The target was a response regulator from Rhodobacterales, possibly a single domain of it.

Target sequence: MRQKILILEDSTLLAMLIEDTLEMAGYDDYILCKSEQAALAAITTEKPTFALLDFNLGDNLNSLRVAKALRDNAVPFFFLTGYSENLGIIPENLGEVRIVNKPFKTADLANLIKQQLSAPDASEDNG

Starting minibinder sequence: QSLKEEFEGMALELFYVLAKHIRKGSPETFREIMKGFKNKERDEALKKLLEFYKERGIYFSEEDIEILKIVFKTFIRVYPKELQ

Folding the sequences together gives this model.
């Protein structure tokens, strides 16, 4: 299955690291979004098949609205979270959500992405 | 504080990505940056890195720049041979 991966990340540095991780995992079709608005638009216009969401978007904003839109469109995703982020505000209606803590090793993240995307029809039931 | 801890754990991988980009784009700039590390001129090395990306339309926030300072400070003791 061909993958188109949405990246929601407002840090230029982290975006470079995530893009390198995706390339390492064998994925070269990705869309970088630096804001909630850009990500929400990209879900409908680009139709991503997977997403990586930085949980903290700065200014006390988080990516929960984007996560909900991805779920509504049946698009699997991981949250990328920092040291002190309050994950207790993640609502139960998002279901079981994969959280990748920072710091992460790019090889580990690449392997998690490959595992998620290589299984046939896994996104609905393994969820 | 948490930003520092977060990026110290990824400093080598962040530096490797940056070094790979710079060496591919301008081997001379890469060598100048590495020379700056060896000569304890880290501020000058950072300035050259920022100029490389600025010339290519890529800009870093103040927060990213603080992360870059942490990366440069952390990396000087661990210089991967594959980047030479």
């Amino acid at each position: 299955m061909r993958q188109k991966i949405l990246i929601l990340e407002d840090s230029t540095l982290l975006a470079m690291l995530i893009e390198d991780t995706l390339e390492m995992a064998g994925y070269d079709d990705y869309i970088l979004c630096k804001s909630e608005q850009a990500a929400l638009a990209a879900i409908t216009t680009e139709k991503p098949t997977f997403a990586l969401l930085d949980f903290n978007l700065g200014d006390n904003l988080n990516s929960l609205r984007v996560a909900k839109a991805l779920r509504d469109n049946a698009v699997p995703f991981f949250f990328l979270t920092g040291y002190s982020e309050n994950l207790g505000i993640i609502p139960e209606n998002l279901g079981e959500v994969r959280i990748v803590n920072k710091p992460f090793k790019t090889a580990d993240l690449a392997n998690l992405i490959k595992q998620q995307l290589s299984a046939p029809d896994a996104s609905e039931d393994n969820g | 504080q948490s930003l520092k801890e977060e990026f110290e754990g990824m400093a080598l991988e962040l530096f490797y990505v940056l070094a790979k980009h710079i060496r591919k784009g301008s081997p001379e700039t890469f060598r100048e940056i590495m020379k700056g590390f060896k000569n304890k001129e880290r501020d000058e090395a950072l300035k050259k890195l920022l100029e490389f990306y600025k010339e290519r339309g890529i800009y870093f926030s103040e927060e990213d720049i603080e992360i870059l300072k942490i990366v440069f400070k952390t990396f000087i003791r661990v210089y991967p041979k594959e980047l030479q």

Every structure and every effect on binding described here came from computation, and none was measured in an experiment.

## Candidate 1: position 13

Mutating Glu13 to Ser, in the binder's first helix, left predicted binding about the same. The glutamate had lain against target Thr106 and hydrogen-bonded to it, including its backbone. The shorter serine only grazed target Thr106 and Leu17, suggesting that those bonds added little. The starting sequence remained the working design.

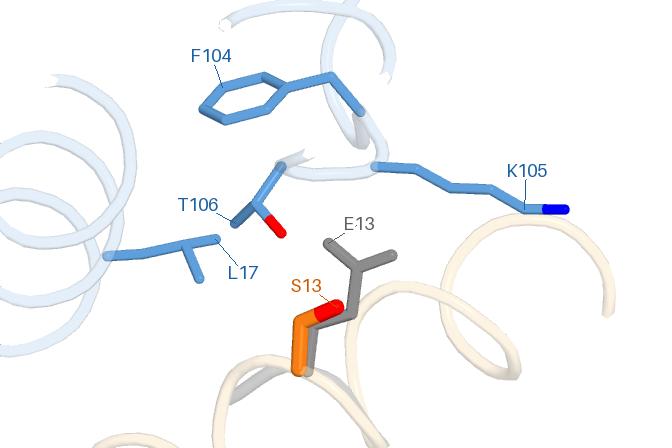
Binder Glu13 to Ser near target Leu17 and Thr106, with the old side chain gray, the new one orange and target residues blue. These views use one predicted model apiece and draw its polar contacts as dashes; the text follows the consensus of the predictions, so the two can differ.

## Candidate 2: positions 2, 10 and 17

With Ser2 to Thr, Met10 to Glu and Val17 to Asn, the binder was predicted to bind far more weakly. It could not be placed reliably on the target. Met10 had rested on the target's nonpolar Leu17, Pro103 and Phe104, where burying a charge would probably be costly, but the three effects could not be separated.

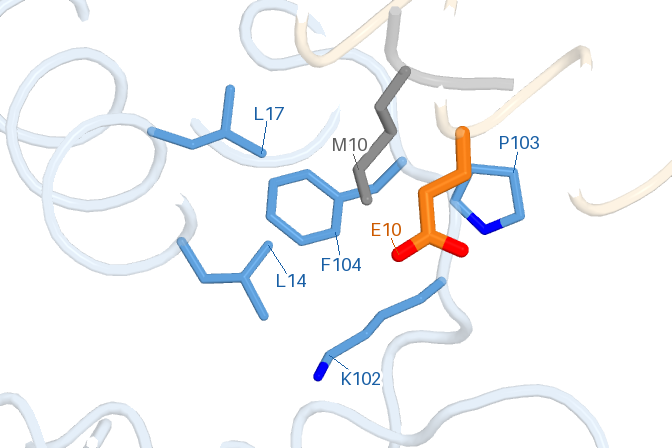
Binder Met10 to Glu, with target Leu17, Pro103 and Phe104.

## Candidate 3: position 17

Val17 to Ala, in the first helix, was expected to hurt binding. Valine had touched target Met16 and Asp20. Alanine met target Leu17 and Asp20 instead, and binder His21 also lost contact with Met16. The smaller side chain probably left that methionine less well covered.

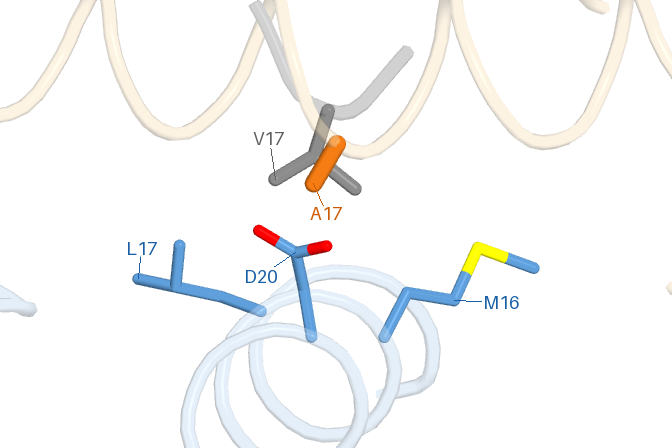
Binder Val17 to Ala beside target Met16, Leu17 and Asp20.

## Candidate 4: position 68

Changing Leu68 to Glu, in the fourth helix, was predicted to weaken binding greatly. The leucine had leaned on target Leu13, and the mutant had no dependable bound model. A carboxylate was probably a poor partner for that hydrocarbon side chain.

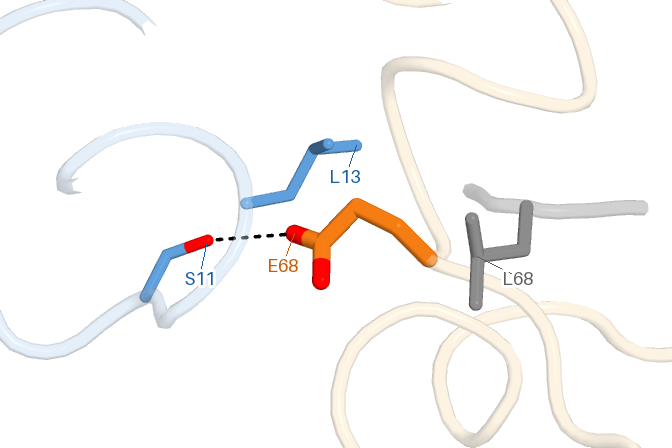
Binder Leu68 to Glu near target Ser11 and Leu13.

## Candidate 5: position 51

Glu51 to Asp made no appreciable difference to predicted binding. Neither side chain at this third-helix position kept in contact with the target, and the charge was conserved. Binder Glu6 gained a contact with target Gly82, to no evident benefit, and the mutation was not kept.

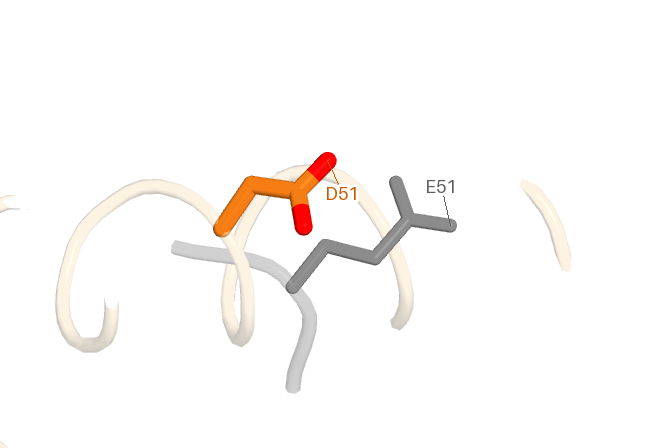
Binder Glu51 to Asp, with no target residue close enough to be drawn.

## Candidate 6: position 17

The Val17 to Trp candidate was predicted to bind more weakly. Tryptophan retained valine's contacts with target Met16 and Asp20, reached target Leu17 and hydrogen-bonded to Asp20. However, binder Lys20 lost its salt bridge to Asp20, and binder His21 lost Met16. The large ring seemed to gain contacts at its neighbors' expense.

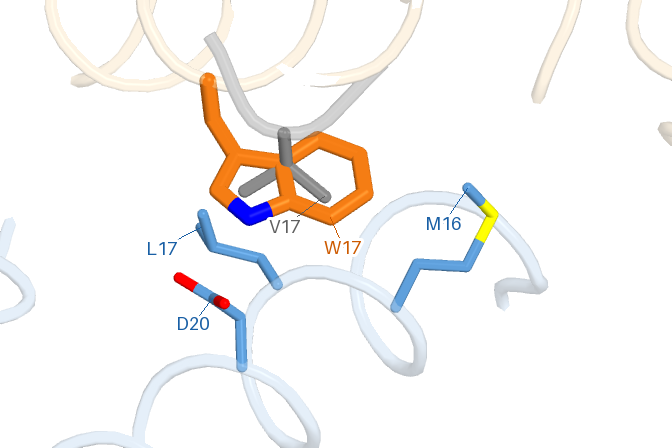
Binder Val17 to Trp beside target Met16, Leu17 and Asp20.

## Candidate 7: positions 13, 14 and 20

Together, Glu13 to Ser, Leu14 to Met and Lys20 to Arg were expected to help, and this candidate became the working design. Binder Met14 kept the leucine's contacts with target Leu13 and Leu17 and added target Leu14. Arg20 preserved the salt bridge to target Asp20, and binder Phe7 gained target Pro103. Since Ser13 alone had been neutral, the flexible methionine or the arginine probably contributed, though neither was tested singly.

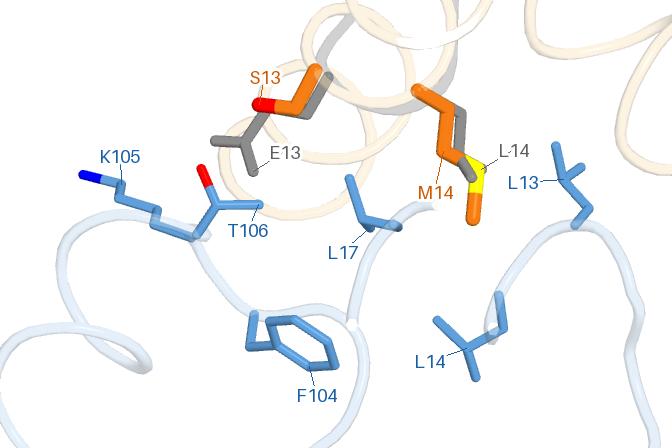
Binder Leu14 to Met and Glu13 to Ser, with target Leu13, Leu14, Leu17 and Thr106.

## Candidate 8: position 60

Phe60 to Trp, in the loop before the fourth helix, was expected to hurt binding badly. Both rings lay against target Thr12, Leu13 and Met16, but the surroundings changed. Binder Ile58 lost target Met16, and binder Leu3 and Phe7 lost target Tyr83 and Pro103, respectively, while binder Glu6 gained target Lys102. The bulkier ring may have shifted the whole binder.

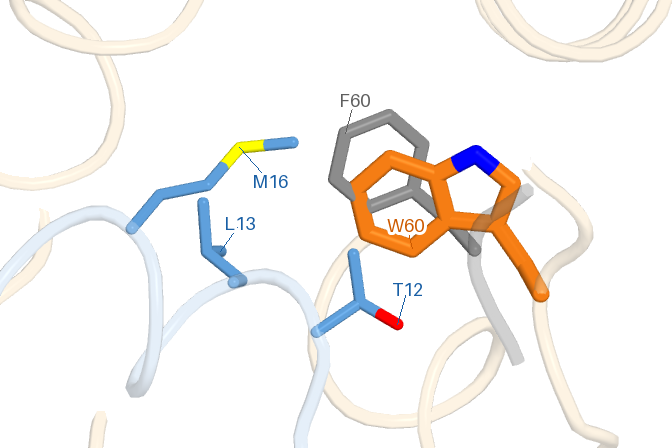
Binder Phe60 to Trp against target Thr12, Leu13 and Met16.

## Candidate 9: positions 14, 17 and 68

A candidate combining Met14 to Ile, Val17 to Arg and Leu68 to Ile was predicted to bind much more weakly. Its position on the target was uncertain. All three original side chains had touched the target helix bearing Leu13 and Met16. Arginine may have crowded the space that valine filled, but no single mutation could be blamed.

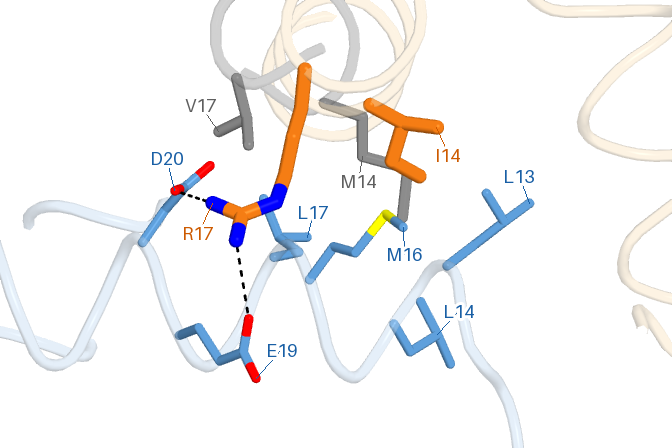
Binder Val17 to Arg and Met14 to Ile, with target Leu13, Leu14, Met16, Leu17 and Asp20.

## Candidate 10: position 60

Predicted binding became far weaker with Phe60 to Leu. No reliable complex emerged to replace the ring's contacts with target Thr12, Leu13 and Met16. Since both a larger and a smaller hydrophobic residue fared poorly, the site appeared to depend on phenylalanine's size and shape.

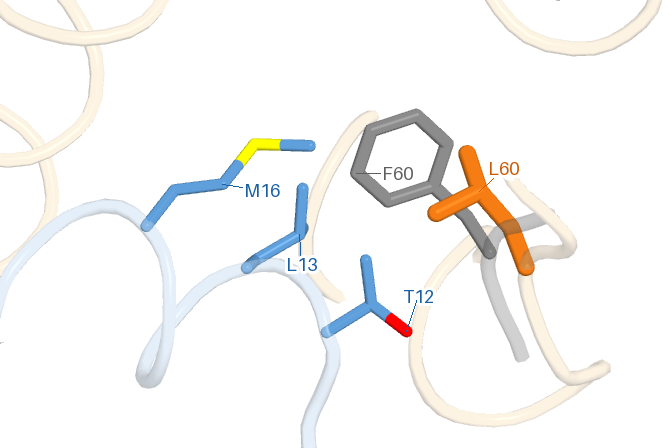
Binder Phe60 to Leu near target Thr12, Leu13 and Met16.

## Candidate 11: position 53

Replacing Tyr53 with Leu, in the third helix, was predicted to weaken binding sharply. Tyrosine had reached target Met16, whereas leucine made no lasting contact with the target. Aromatic rings often associate favorably with methionine sulfur, and leucine probably lacked both that chemistry and the reach.

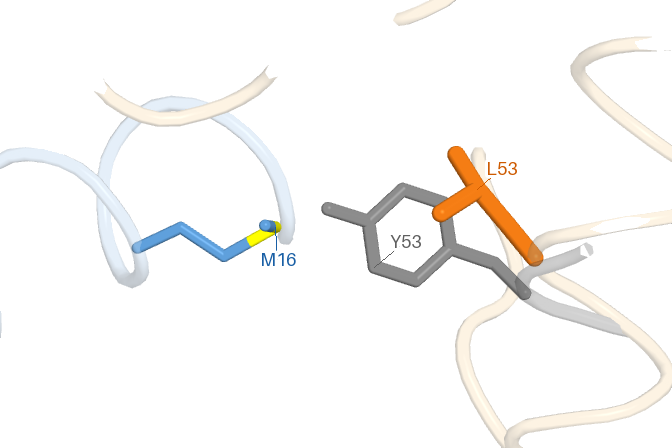
Binder Tyr53 to Leu, with target Met16.

## Candidate 12: positions 3, 17 and 60

Leu3 to Val, Val17 to Ile and Phe60 to Trp together gave a binder expected to bind far more weakly. Its bound arrangement could not be modelled with confidence. Leu3 had touched target Tyr83 and Pro103, which a shorter valine might miss. Yet Trp60 had already been very unfavorable alone, so little could be learned about the other two mutations.

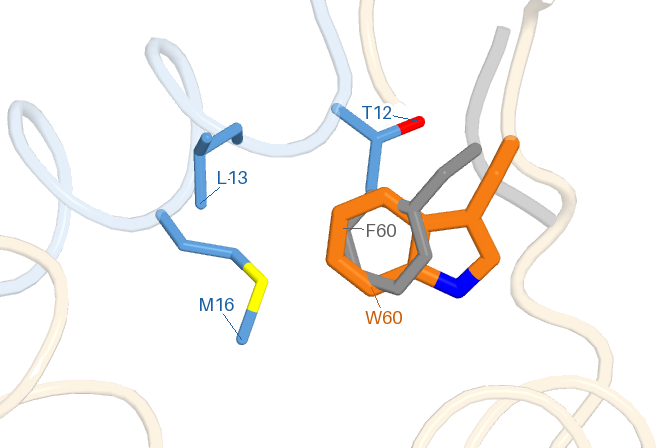
Binder Phe60 to Trp, with target Thr12, Leu13 and Met16.

## Candidate 13: position 64

Asp64 to Ser, in the fourth helix, was expected to hurt severely. Aspartate had hydrogen-bonded to target Ser11 and the backbone of target Thr12 while touching target Leu13, and the mutant had no trustworthy placement. A carboxylate suits the exposed backbone amides at the start of a helix, and a short, neutral serine probably could not take over that role.

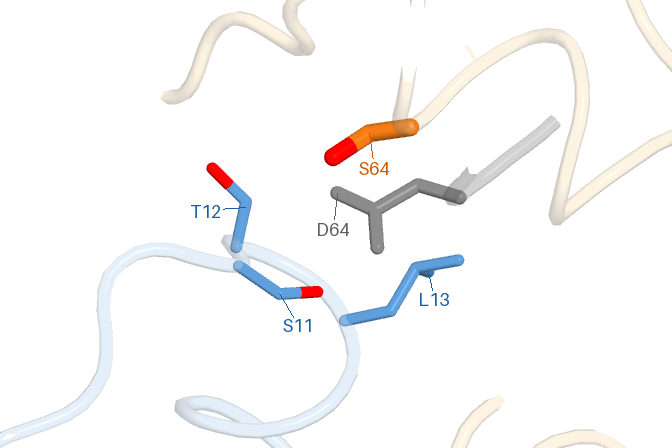
Binder Asp64 to Ser near target Ser11, Thr12 and Leu13.

## Candidate 14: position 18

After mutation of Leu18 to Glu, in the first helix, the binder was predicted to bind much more weakly. The leucine had helped enclose target Leu13, and the glutamate variant could not be positioned confidently. As at position 68, a charge beside that nonpolar residue was the likely problem.

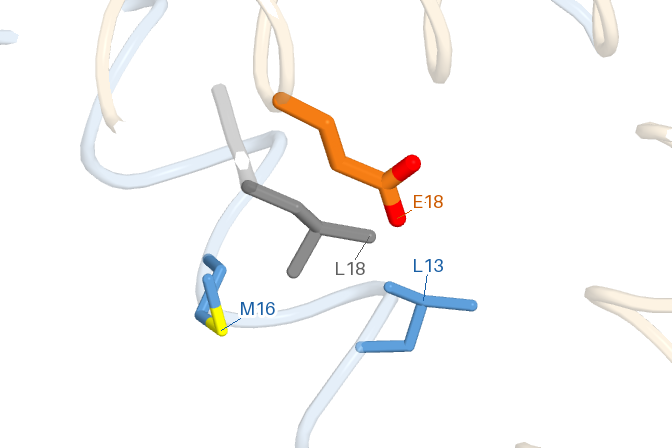
Binder Leu18 to Glu near target Leu13 and Met16.

## Candidate 15: position 9

The Gly9 to Ser candidate was predicted to bind more tightly and became the working design. Glycine had made no stable target contact, and serine only brushed target Lys105, which hardly explained the gain. Serine may have steadied the first helix, since glycine's flexibility disfavors helices.

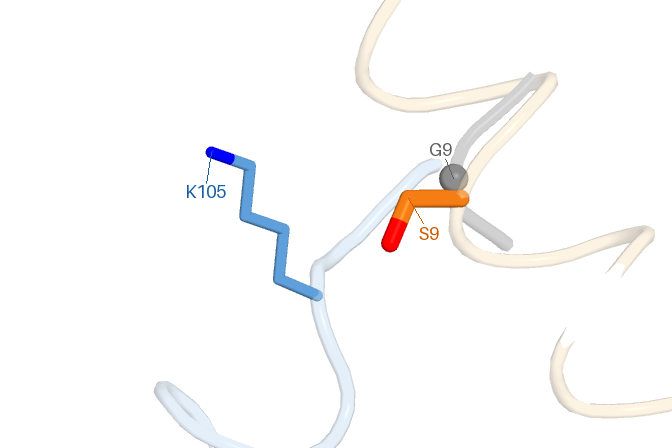
Binder Gly9 to Ser beside target Lys105.

## Candidate 16: position 6

Glu6 to Val, in the first helix, was expected to help and was carried forward. Glutamate had touched target Pro103, while valine met both Pro103 and Phe104. A compact hydrocarbon side chain probably matched this nonpolar stretch of target loop better than a charged one.

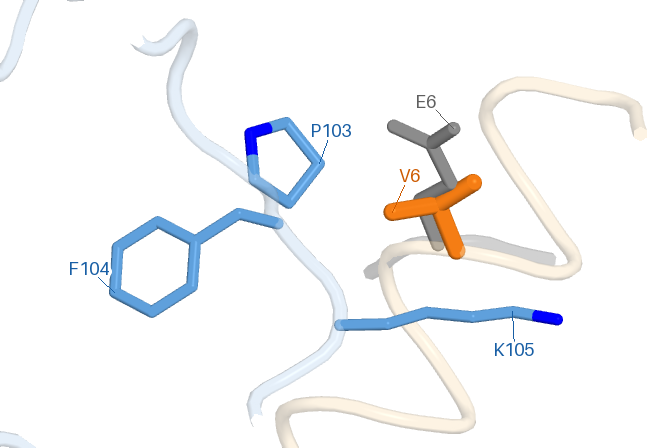
Binder Glu6 to Val against target Pro103, Phe104 and Lys105.

## Candidate 17: positions 34, 67 and 68

Tighter binding was predicted for Met34 to Lys, Ile67 to Met and Leu68 to Ile, and all three entered the working design. Position 34, in the second helix, stayed out of the interface, while positions 67 and 68 still touched target Leu13. Binder Gln1 lost target Lys105, and binder Asp64 lost a hydrogen bond to the backbone of target Leu13. A better fit around Leu13 was possible, but the contacts neither explained the gain nor singled out a mutation.

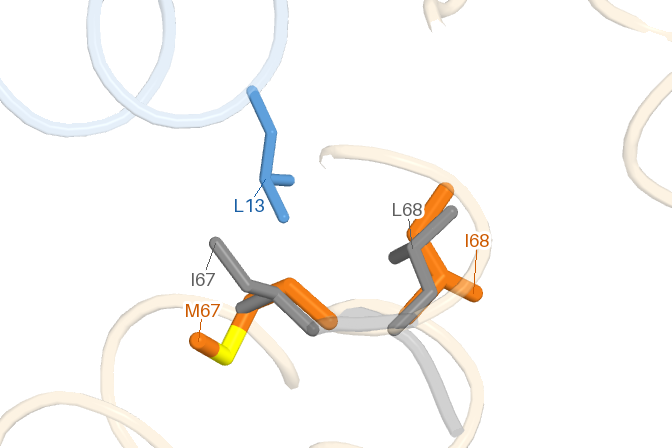
Binder Ile67 to Met and Leu68 to Ile around target Leu13.

## Candidate 18: position 18

With Leu18 to Met, predicted binding was essentially unchanged, and the working design kept its leucine. Methionine maintained the contact with target Leu13, and binder Gln1 regained target Lys105. Unlike glutamate, a second hydrophobic residue was tolerated, suggesting that nonpolar character mattered more here than exact shape.

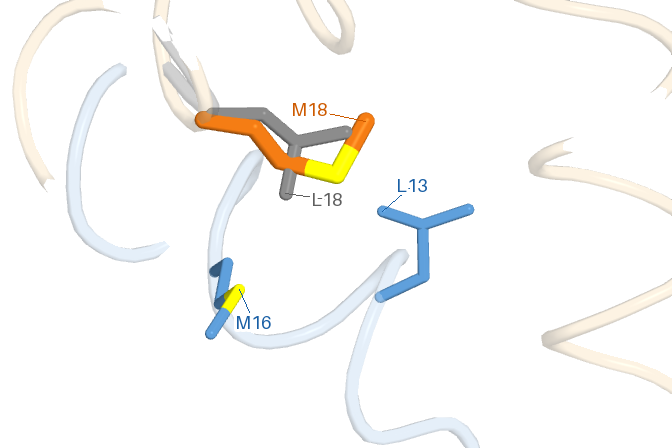
Binder Leu18 to Met near target Leu13 and Met16.

## What the predictions favored

Candidate 17 was the best overall, with a confidently modelled interface, and was predicted to bind far more tightly than the starting design.

Final sequence: QSLKEVFESMALSMFYVLARHIRKGSPETFREIKKGFKNKERDEALKKLLEFYKERGIYFSEEDIEMIKIVFKTFIRVYPKELQ

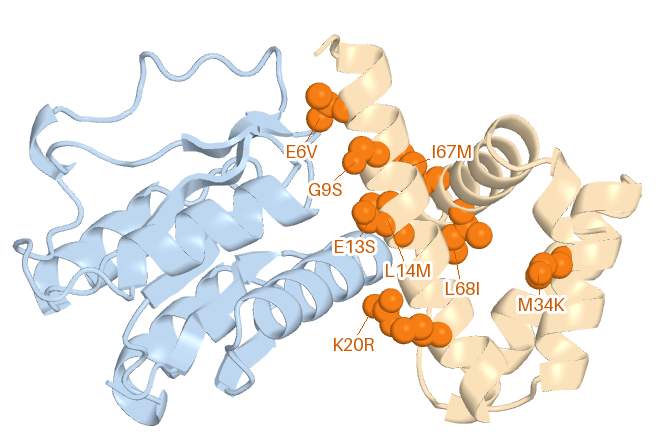
The whole final complex, with the target pale blue, the binder pale orange and side chains that differ from the start as orange spheres.

The predictions favored a hydrophobic enclosure for target Leu13, supplied by binder Met14, Leu18, Phe60, Met67 and Ile68. Target Met16 was covered by binder Val17, His21, Tyr53, Ile58 and Phe60. Among the residues tried, the aromatic Tyr53 and Phe60 and the medium-sized Val17 fared best at their positions.

At the target loop around Pro103 and Phe104, the favored design offered nonpolar Leu3, Val6, Phe7 and Met10, with Ser9 preferred to glycine nearby. Its polar contacts included binder Asp64 to target Ser11 and Thr12, the binder Tyr59 backbone to Thr12, and binder Arg20 to target Asp20. Binder Ser13 hydrogen-bonded to target Thr106 in the final model, although glutamate had served about as well earlier.

The predictions argued against placing acidic side chains at binder positions 18 and 68, shrinking or greatly enlarging Val17, resizing Phe60, and giving up the ring of Tyr53 or the carboxylate of Asp64.